# Tuning a nanobody against a cyanobacterial fibrillin-domain protein

The target was a plastid lipid-associated protein/fibrillin conserved domain-containing protein from Prochlorococcus marinus; the sequence used may represent one domain of it.

Target sequence: MIKLSEFESAVDIPNQFERLMGVWELRWSSSKSPVLNYSPLLNNFQILDLDKSRALNFLSPKGFLGKLLSTNILAKLDIIDQKRINVTFEKAGIIGPQVFGKNMVFLSEIKTAQTGWLDTTVLTDKLRVCRGYKGTTFALLKREDLLIADFFNPINN

Starting nanobody (VHH, 122 residues): QVQLVESGGGLVQPGGSLRLSCAASGFTGNLRNMGWYRQAPGKQRELVARFFSNGATLYADSVKGRFTISGDNAKNTVYLQMNSLKPEDTAVYYCNAIFDGPSIYDPVDEYWGQGTQVTVSS

This is the structural model for those sequences.
């Protein structure tokens, strides 16, 4: 039987950046909040773009409505050590439908930079488990069918 | 206005060493990270190494243990020490730097150097 401590001691983000980089679907959390946990009606993604020191928390309805709008929180990433990344929330808002080939973007600066962190306790090619600075545990599955650029391109237009 | 000035490429025999440097100037935002990508003919550009402003580093698996990236934040310069070079390391090496973005619609500001050729051949 493999203990959780053996998974955590094997996490080495500086040498595992390709494993961590990507689109991660939230599948479970210890939070009682519906928006911080799995819902079959929602796309709830963490997009980690480590080589550009940026991240995106993405929430949208599934299906056609999700093509029309999404809620987005943009953050700066800092690698701290083998398991910890700092997440500084910079901007939040809504990405709307395309008009003349460009998405409507409604983002506002988060006026007080709030820095949280995620401690990675499990990191495999497909599964990521982490604990946030407020004590919530998150379990995520990697979506290899989704590209980082598809989430950032609508914001950058 | 932002300029990335690369140096240190060249021709070297297998097993040899080279040291690349890249200096950034002309920027107004805070640096997030700098490093190198490389591109061999007919292949996609691939990450080599990154140096973050807090001192953290990342390496591609193919260069781990052979390449070492370091930085001088006071000079906005990063250095790539390339040891135990192999013919497979032959590529154009591009300096890349990521800064805080200039607007709410562009969260990062990315710049590329012109590239420096590294050739490993007997």
């Amino acid at each position: 039987m493999i203990k959780l401590s053996e998974f955590e001691s094997a996490v080495d983000i500086p040498n595992q950046f390709e494993r961590l980089m990507g689109v991660w679907e939230l599948r479970w959390s210890s939070s009682k909040s519906p928006v911080l946990n799995y819902s079959p009606l929602l796309n709830n993604f963490q997009i980690l773009d480590l080589d550009k020191s940026r991240a995106l928390n993405f929430l949208s309805p599934k299906g056609f409505l999700g093509k029309l709008l999404s809620t987005n929180i943009l953050a700066k990433l800092d690698i701290i050590d083998q398991k910890r990344i700092n997440v500084t929330f910079e901007k939040a808002g809504i990405i709307g439908p395309q008009v003349f080939g460009k998405n409507m973007v409604f983002l506002s600066e988060i006026k007080t930079a709030q820095t949280g962190w995620l401690d990675t306790t499990v990191l495999t090619d497909k599964l990521r488990v982490c604990r946030g600075y407020k004590g919530t545990t998150f379990a995520l599955l990697k979506r290899e069918d989704l590209l980082i650029a598809d989430f950032f391109n609508p914001i950058n237009n | 206005q932002v300029q990335l000035v690369e140096s240190g490429g060249g021709l070297v025999q297998p097993g040899g060493s080279l040291r690349l440097s890249c200096a950034a100037s002309g920027f107004t935002g805070n640096l997030r990270n700098m490093g190198w990508y490389r591109q061999a003919p007919g292949k996609q550009r691939e990450l080599v190494a990154r140096f973050f402003s807090n001192g953290a580093t990342l390496y591609a698996d193919s260069v781990k243990g052979r390449f070492t990236i370091s930085g001088d934040n006071a000079k906005n310069t990063v250095y790539l020490q390339m040891n135990s070079l192999k013919p497979e390391d032959t590529a154009v090496y591009y300096c890349n730097a990521i800064f805080d973005g200039p607007s709410i619609y562009d969260p990062v500001d990315e710049y590329w150097g012109q590239g420096t050729q590294v050739t490993v051949s007997s």

The site on the target combined a charged stretch from Asp51 to Arg54, neighboring strands carrying Lys76, Glu90 and Lys91, and a nonpolar patch formed by Pro14, Phe17 and Ile79. Residues are numbered sequentially along each chain, not by an antibody scheme.

Every structure and binding outcome described here was computed rather than measured. All mutations were in the nanobody, and each design was built from, and compared with, the best one so far, called the working design.

## The edge of CDR2

Design 1 introduced Ala56→Ile in CDR2, where the small alanine only grazed the target's Ile79. Predicted binding was stronger, and this became the working design. Ile56 packed against Ile79, suggesting that the longer hydrocarbon side chain reached nonpolar surface that a methyl group had left uncovered.

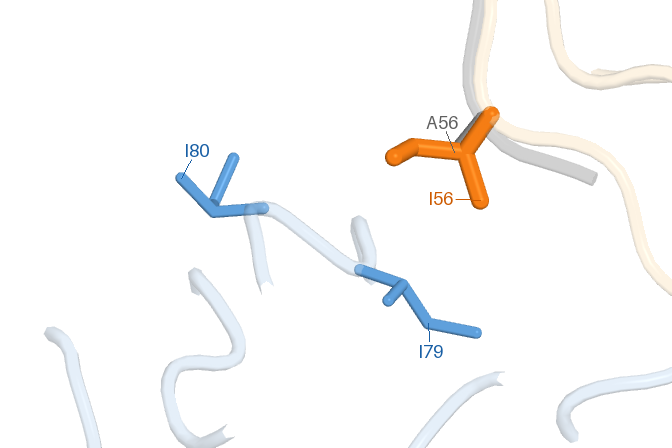
Ala56→Ile beside target Ile79 and Ile80, with the old side chain in gray, the new one in orange and target residues in blue. Each close-up shows one of several predicted models, with close polar atoms joined by dashes; the text goes by what most predictions agree on, which may be fewer bonds.

## CDR1 and CDR3 at the charged surface

Design 2 made the mutation Val108→Arg in CDR3. The valine had rested against the target's Lys52 and Arg54. The design scored far below the working design, and no reliable complex was predicted. Arginine would have brought both bulk and positive charge to a spot between two basic side chains.

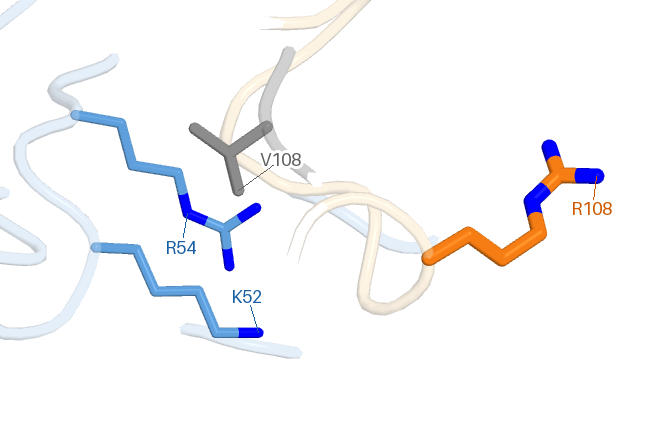
Val108→Arg near target Lys52 and Arg54, with the variant laid onto the earlier pose.

Design 3 combined Arg32→Phe + Pro107→Asp. Arg32, in CDR1, had hydrogen-bonded to the backbone of target Ser53, packed against Ser53 and Lys76, and formed a salt bridge with Glu90. Pro107, in CDR3, had lain against target Leu74. Predicted binding was much weaker, with no dependable placement of the nanobody. Phenylalanine cannot supply arginine's polar bonds, and aspartate put a charge in place of a nonpolar contact, so either could have been responsible.

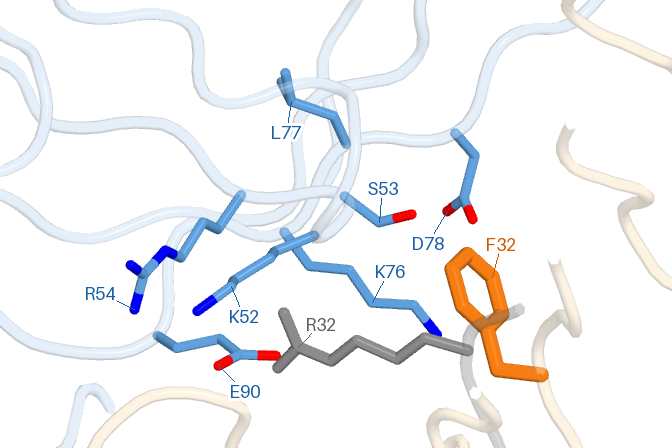
Arg32→Phe among target residues including Ser53, Lys76 and Glu90.

In design 4, Arg32→Lys + Tyr105→Phe altered the arginine bridging target Ser53 and Glu90, along with a CDR3 tyrosine that packed on the target's Val105. The pair was expected to reduce affinity sharply, and the binding mode became uncertain. Lysine keeps the charge but lacks the flat guanidinium group that can donate hydrogen bonds in several directions. That may have mattered, although the loss of the tyrosine hydroxyl was not tested separately.

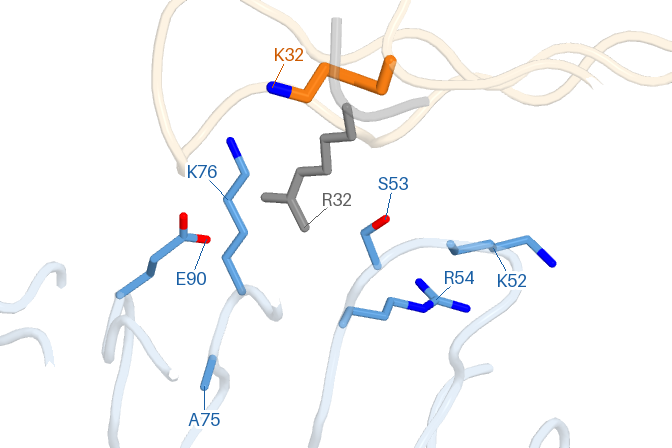
Arg32→Lys with target Ser53, Lys76, Glu90 and their neighbors.

Design 5, Pro107→Asp + Val108→Phe, changed adjacent CDR3 residues that had touched target Leu74 and the Lys52/Arg54 pair, respectively. It scored far below the working design. Asp107 found no stable partner, while Phe108 still packed on Lys52 and Arg54. Elsewhere, Ile56 reached target Pro14 and Asp100 formed a salt bridge with target Lys76. These gains apparently did not offset the loss of proline's packing and rigidity, the added bulk at 108, or both.

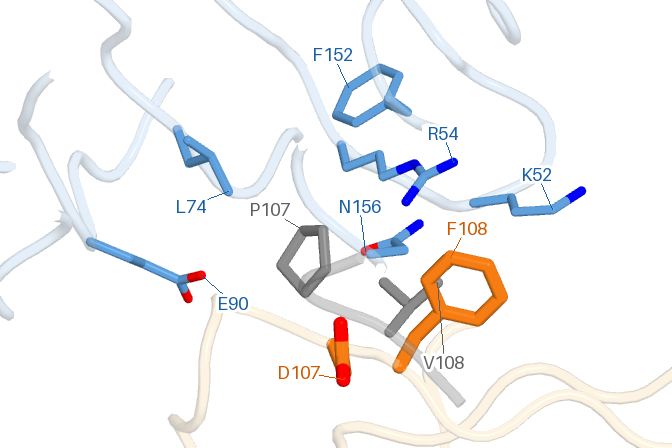
Pro107→Asp + Val108→Phe near target Lys52, Arg54, Leu74 and Glu90.

Design 6 paired Arg32→Lys + Ile98→Leu. Arg32 had its links to target Ser53, Lys76 and Glu90, and Ile98 in CDR3 had packed on target Lys52. Predicted binding was greatly reduced, and the complex could not be modelled with confidence. Both mutations look conservative, but each changes side-chain shape. Lys32 had now appeared in two poor designs, which cast suspicion on it without clearing Leu98.

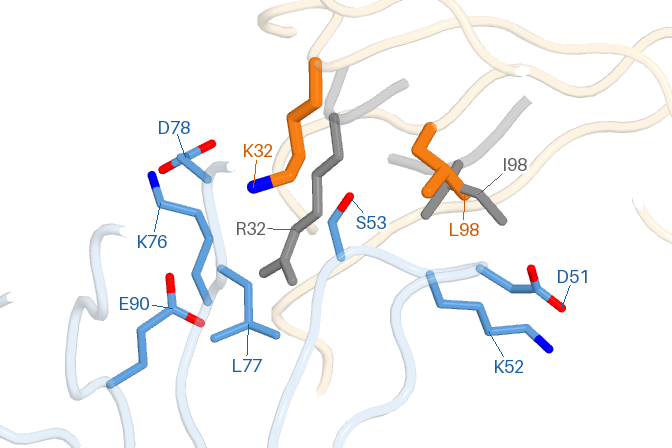
Arg32→Lys + Ile98→Leu facing target Lys52, Ser53, Lys76 and Glu90.

Design 7 used Arg32→Met + Tyr105→Phe, again replacing the partners of target Glu90 and Val105. The result fell far below the working design and gave no trustworthy pose. Methionine is long enough to mimic arginine's aliphatic stem, but it cannot form the salt bridge or donate a hydrogen bond to target Ser53. The share due to Phe105 remained unknown.

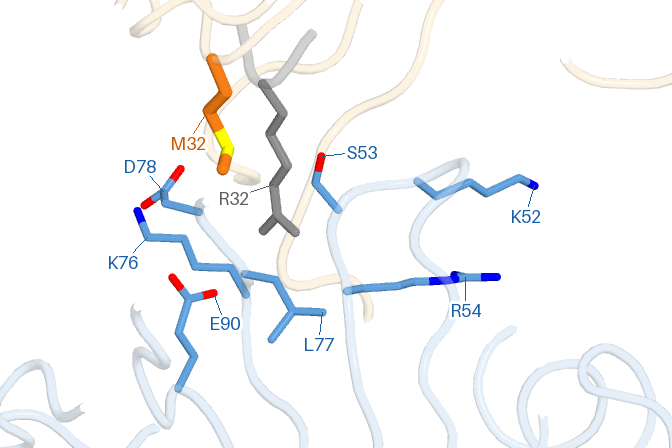
Arg32→Met beside target Ser53, Lys76 and Glu90.

Design 8 carried only Val108→Tyr, at the valine lying against target Lys52 and Arg54. Predicted binding was much weaker. Tyr108 packed on Arg54 and hydrogen-bonded to it but no longer packed on Lys52, while framework Leu47 gained contact with target Asp51. A new hydrogen bond was therefore no guarantee of improvement. Taken with the arginine and phenylalanine variants, this suggested that position 108 suited a compact side chain.

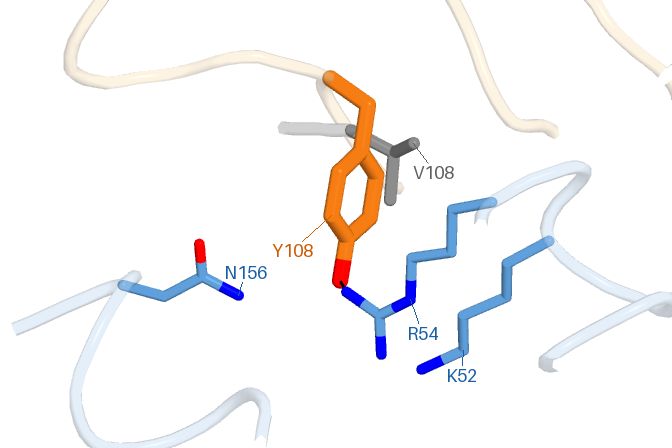
Val108→Tyr near target Lys52, Arg54 and Asn156.

## Contacts across the three loops

Design 9 introduced Ile56→Val + Asp106→Glu. Ile56 had packed on target Ile79, and Asp106 in CDR3 formed a salt bridge with target Arg54 in the working design. The variant scored below it. Val56 still touched Ile79 and also met Pro14, but Glu106 lost the bridge and only brushed target Asn156. Nearby, Ile104 packed on target Lys91, while Ser103 lost its backbone hydrogen bond to that lysine. The longer acid may have been poorly placed to pair with Arg54, though the smaller valine could also have contributed.

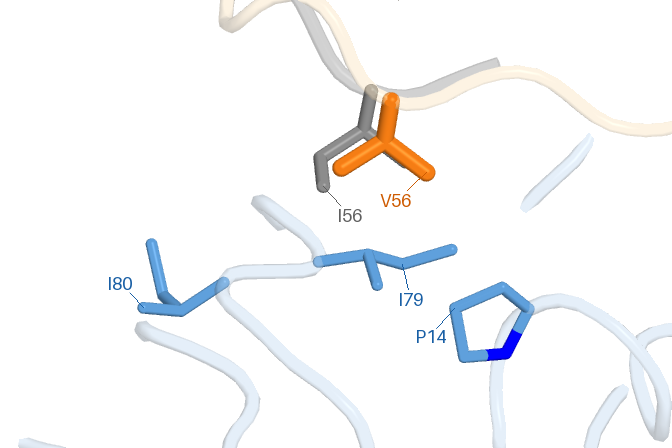
Ile56→Val beside target Pro14, Ile79 and Ile80.

Design 10 tested Arg32→Glu alone, reversing the charge of the residue that bonded to target Ser53 and Glu90. This was expected to reduce affinity greatly, and no convincing pose emerged. Here the loss could be assigned to position 32. Glutamate would face another acid in Glu90 and could not donate the hydrogen bond to the Ser53 backbone.

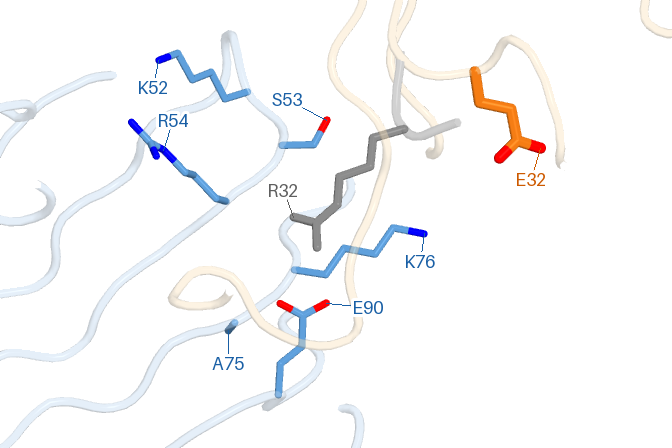
Arg32→Glu laid onto the earlier pose, near target Ser53, Lys76 and Glu90.

Design 11, Arg32→Pro + Asp106→Ser, replaced the salt-bridge partners of target Glu90 and Arg54. Predicted binding was far weaker, and the nanobody's position was unresolved. Neither new residue is charged, so both ion pairs were forfeited at once. Proline may also have distorted CDR1.

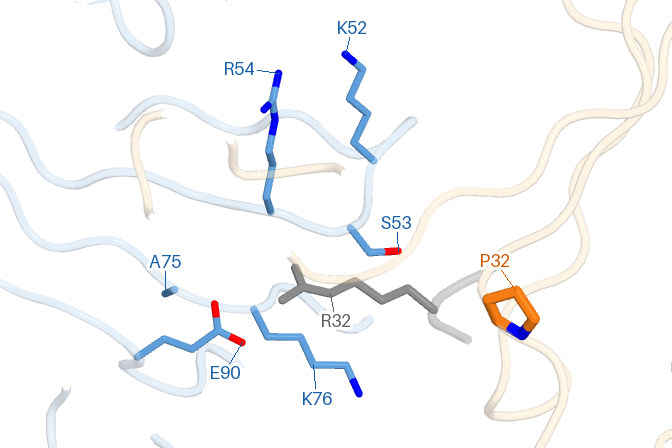
Arg32→Pro laid onto the earlier pose, with target Ser53, Arg54, Lys76 and Glu90.

In design 12, Tyr105→Leu + Asp106→Ile changed the residues that packed on target Val105 and paired with target Arg54. It scored well below the working design, a large loss. Leu105 made only glancing contact with target Lys91, Val105 and Ile155, and Ile106 just reached Lys91, although Ile104 now packed on that lysine. The more hydrophobic loop seemed to have given up a salt bridge without gaining a close fit.

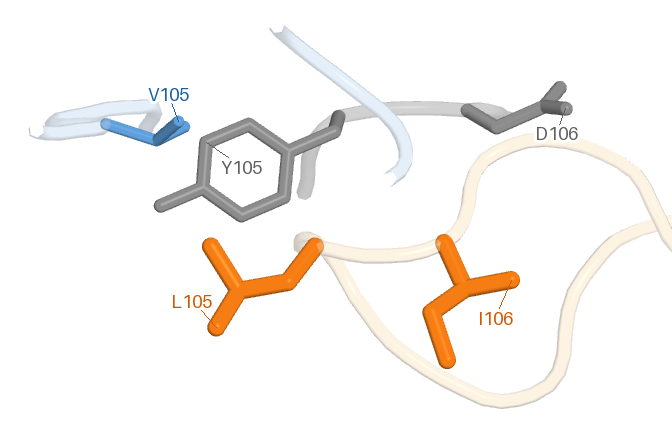
Tyr105→Leu + Asp106→Ile near target Val105, with the old binder laid onto the new pose.

Design 13 combined Arg32→Asn + Ile56→Met, at the contacts with target Ser53, Lys76 and Glu90 and with target Ile79, respectively. Predicted binding was severely reduced, leaving no credible model of the complex. Asparagine can donate hydrogen bonds but is neutral and much shorter than arginine. That shortfall would fit the other results at position 32, although the flexible Met56 was a possible second cause.

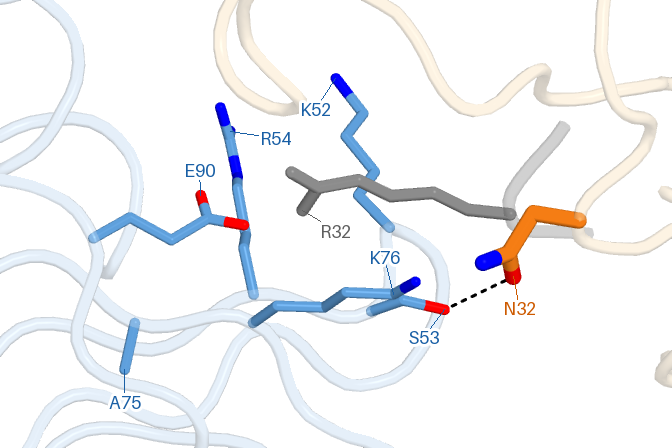
Arg32→Asn near target Ser53, Lys76 and Glu90.

Design 14 made the mutations Ile104→Phe + Val108→Trp. In the working design, Ile104 only skimmed target Lys91 and Leu107, while Val108 packed on target Lys52 and Arg54. The design scored far lower and had no well-defined pose. Tryptophan continued the pattern of large residues faring badly at 108, but the effect of Phe104 could not be separated from it.

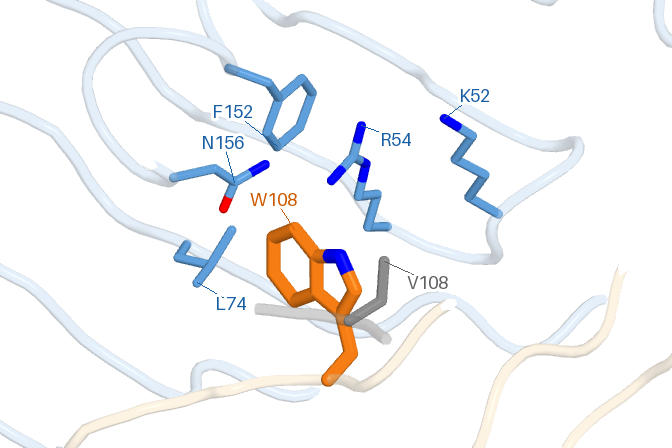
Val108→Trp among target Lys52, Arg54, Leu74, Phe152 and Asn156.

## CDR2 and the middle of CDR3

Design 15 introduced Thr57→Arg + Tyr105→Asn. Thr57 in CDR2 had little more than a brush with target Pro14, and Tyr105 packed on target Val105. Predicted binding was improved, and both mutations entered the working design. Arg57 remained marginal to the interface. Asn105 kept the Val105 contact, packed on target Ile155 and hydrogen-bonded to its backbone. The small amide offered the more visible explanation, since the phenylalanine and leucine tried there could not make such a bond, but neither mutation was tested alone.

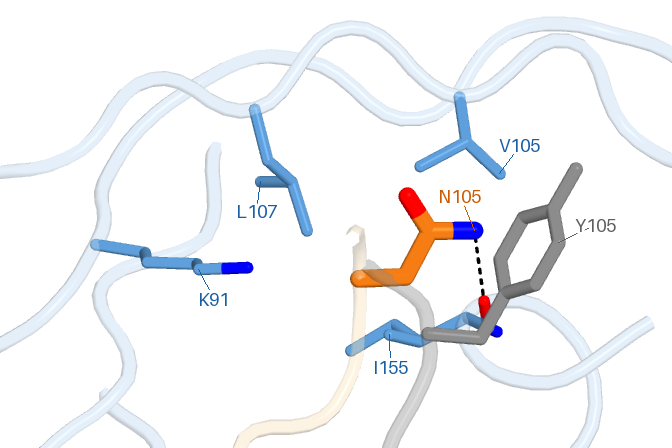
Tyr105→Asn near target Lys91, Val105, Leu107 and Ile155, with the old binder laid onto the new pose.

Design 16, Leu58→Ile + Ile104→Leu, exchanged two side chains for their isomers. Leu58 in CDR2 had packed on target Pro14, Phe17 and Ile79, and the backbone of Ile104 now hydrogen-bonded to target Lys91. The pair scored above the working design and was carried forward. Ile58 kept Pro14 and Phe17 but left Ile79, and Leu104 preserved the backbone bond. The nanobody's Phe52 gained packing on Phe17, while Ser103 lost its backbone bond to Lys91. These mixed changes did not clearly explain the gain.

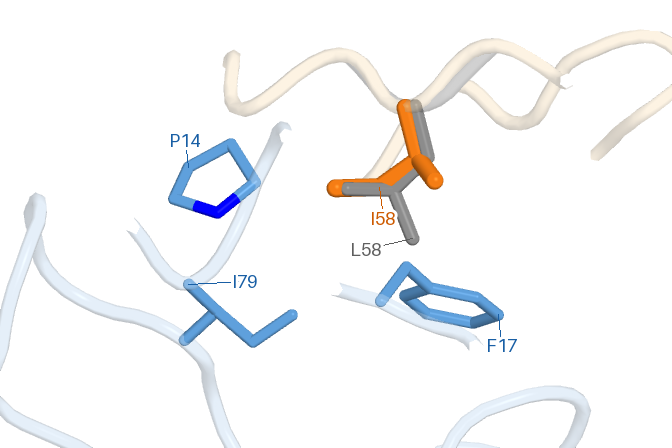
Leu58→Ile against target Pro14, Phe17 and Ile79.

Design 17 combined Phe52→Tyr + Pro107→Arg. Phe52 in CDR2 lay against target Phe17, and Pro107 by then made only light contact with target Leu74 and Glu90. The mutations were expected to enhance affinity, and both were kept. Tyr52 packed on target Ile79 and hydrogen-bonded to the backbone of target Leu50. Arg107 packed on target Glu90 and formed salt bridges with Glu90 and Glu109, despite the like charge of target Lys91 nearby. Asn105 lost its packing on target Val105.

Either new residue could have driven the gain. The acidic neighbors of position 107 also suggested why the earlier designs with aspartate there had fared poorly.

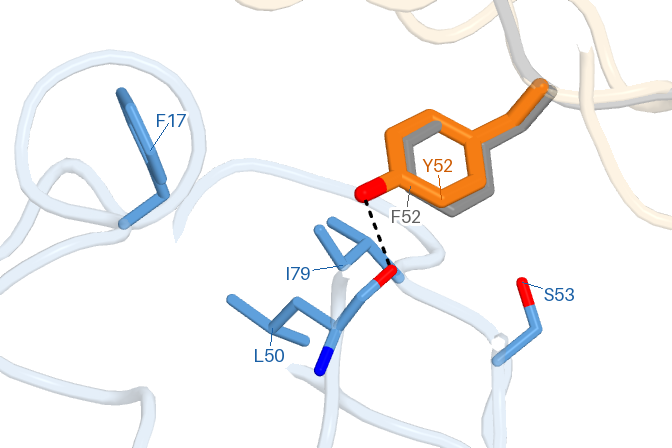
Phe52→Tyr near target Phe17, Leu50, Ser53 and Ile79.

Design 18 introduced Asn33→Asp + Arg50→Thr. Asn33 in CDR1 had hydrogen-bonded to target Ser53 and to the backbone of target Asp51. Arg50 in CDR2 had packed on Asp51, bonded to its backbone and formed a salt bridge with it. Predicted binding was much weaker, and no reliable pose was found. Together, the mutations removed a positive partner of Asp51 and put a negative charge beside it, probably turning attraction into repulsion.

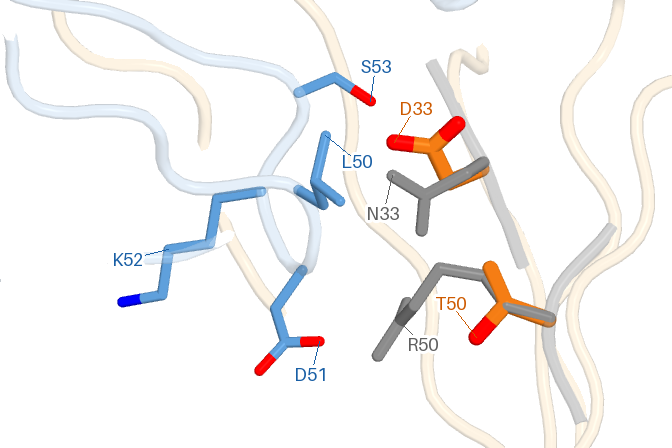
Asn33→Asp + Arg50→Thr laid onto the earlier pose, beside target Leu50, Asp51, Lys52 and Ser53.

## What the target favors

Design 17 was the best overall. It carried Phe52→Tyr + Ala56→Ile + Thr57→Arg + Leu58→Ile + Ile104→Leu + Tyr105→Asn + Pro107→Arg, scored far above the starting nanobody and had a confidently predicted interface.

Its sequence: QVQLVESGGGLVQPGGSLRLSCAASGFTGNLRNMGWYRQAPGKQRELVARFYSNGIRIYADSVKGRFTISGDNAKNTVYLQMNSLKPEDTAVYYCNAIFDGPSLNDRVDEYWGQGTQVTVSS

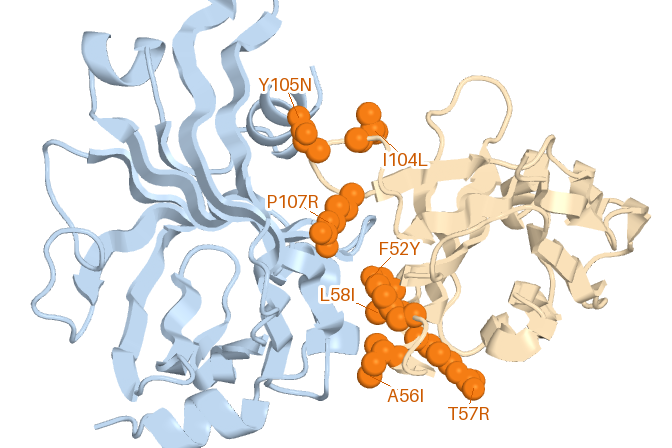
The final complex, with the target in pale blue, the nanobody in pale orange and side chains that differ from the start as orange spheres.

The predictions favored a polar core matched to the target's charges and backbone. Nanobody Arg32 linked target Ser53 and Glu90, and every design that replaced it scored far lower, even with lysine. Asn33 and Arg50 held target Asp51, Asp106 paired with target Arg54, and Glu110 paired with target Lys52. Arginine at 107 suited the target's Glu90 and Glu109.

Around that core, the models favored branched nonpolar residues at 56 and 58 against target Ile79, Pro14 and Phe17, and a compact valine at 108 against target Lys52 and Arg54. Tyr52 and Asn105 each combined packing with a hydrogen bond to the target's backbone, although both arrived alongside other mutations.

The predictions argued against bulky residues at 108, acids at 32, 33 or 107, and giving up the salt bridges of Arg50 or Asp106. Of these warnings, only those for positions 32 and 108 were backed by single mutations.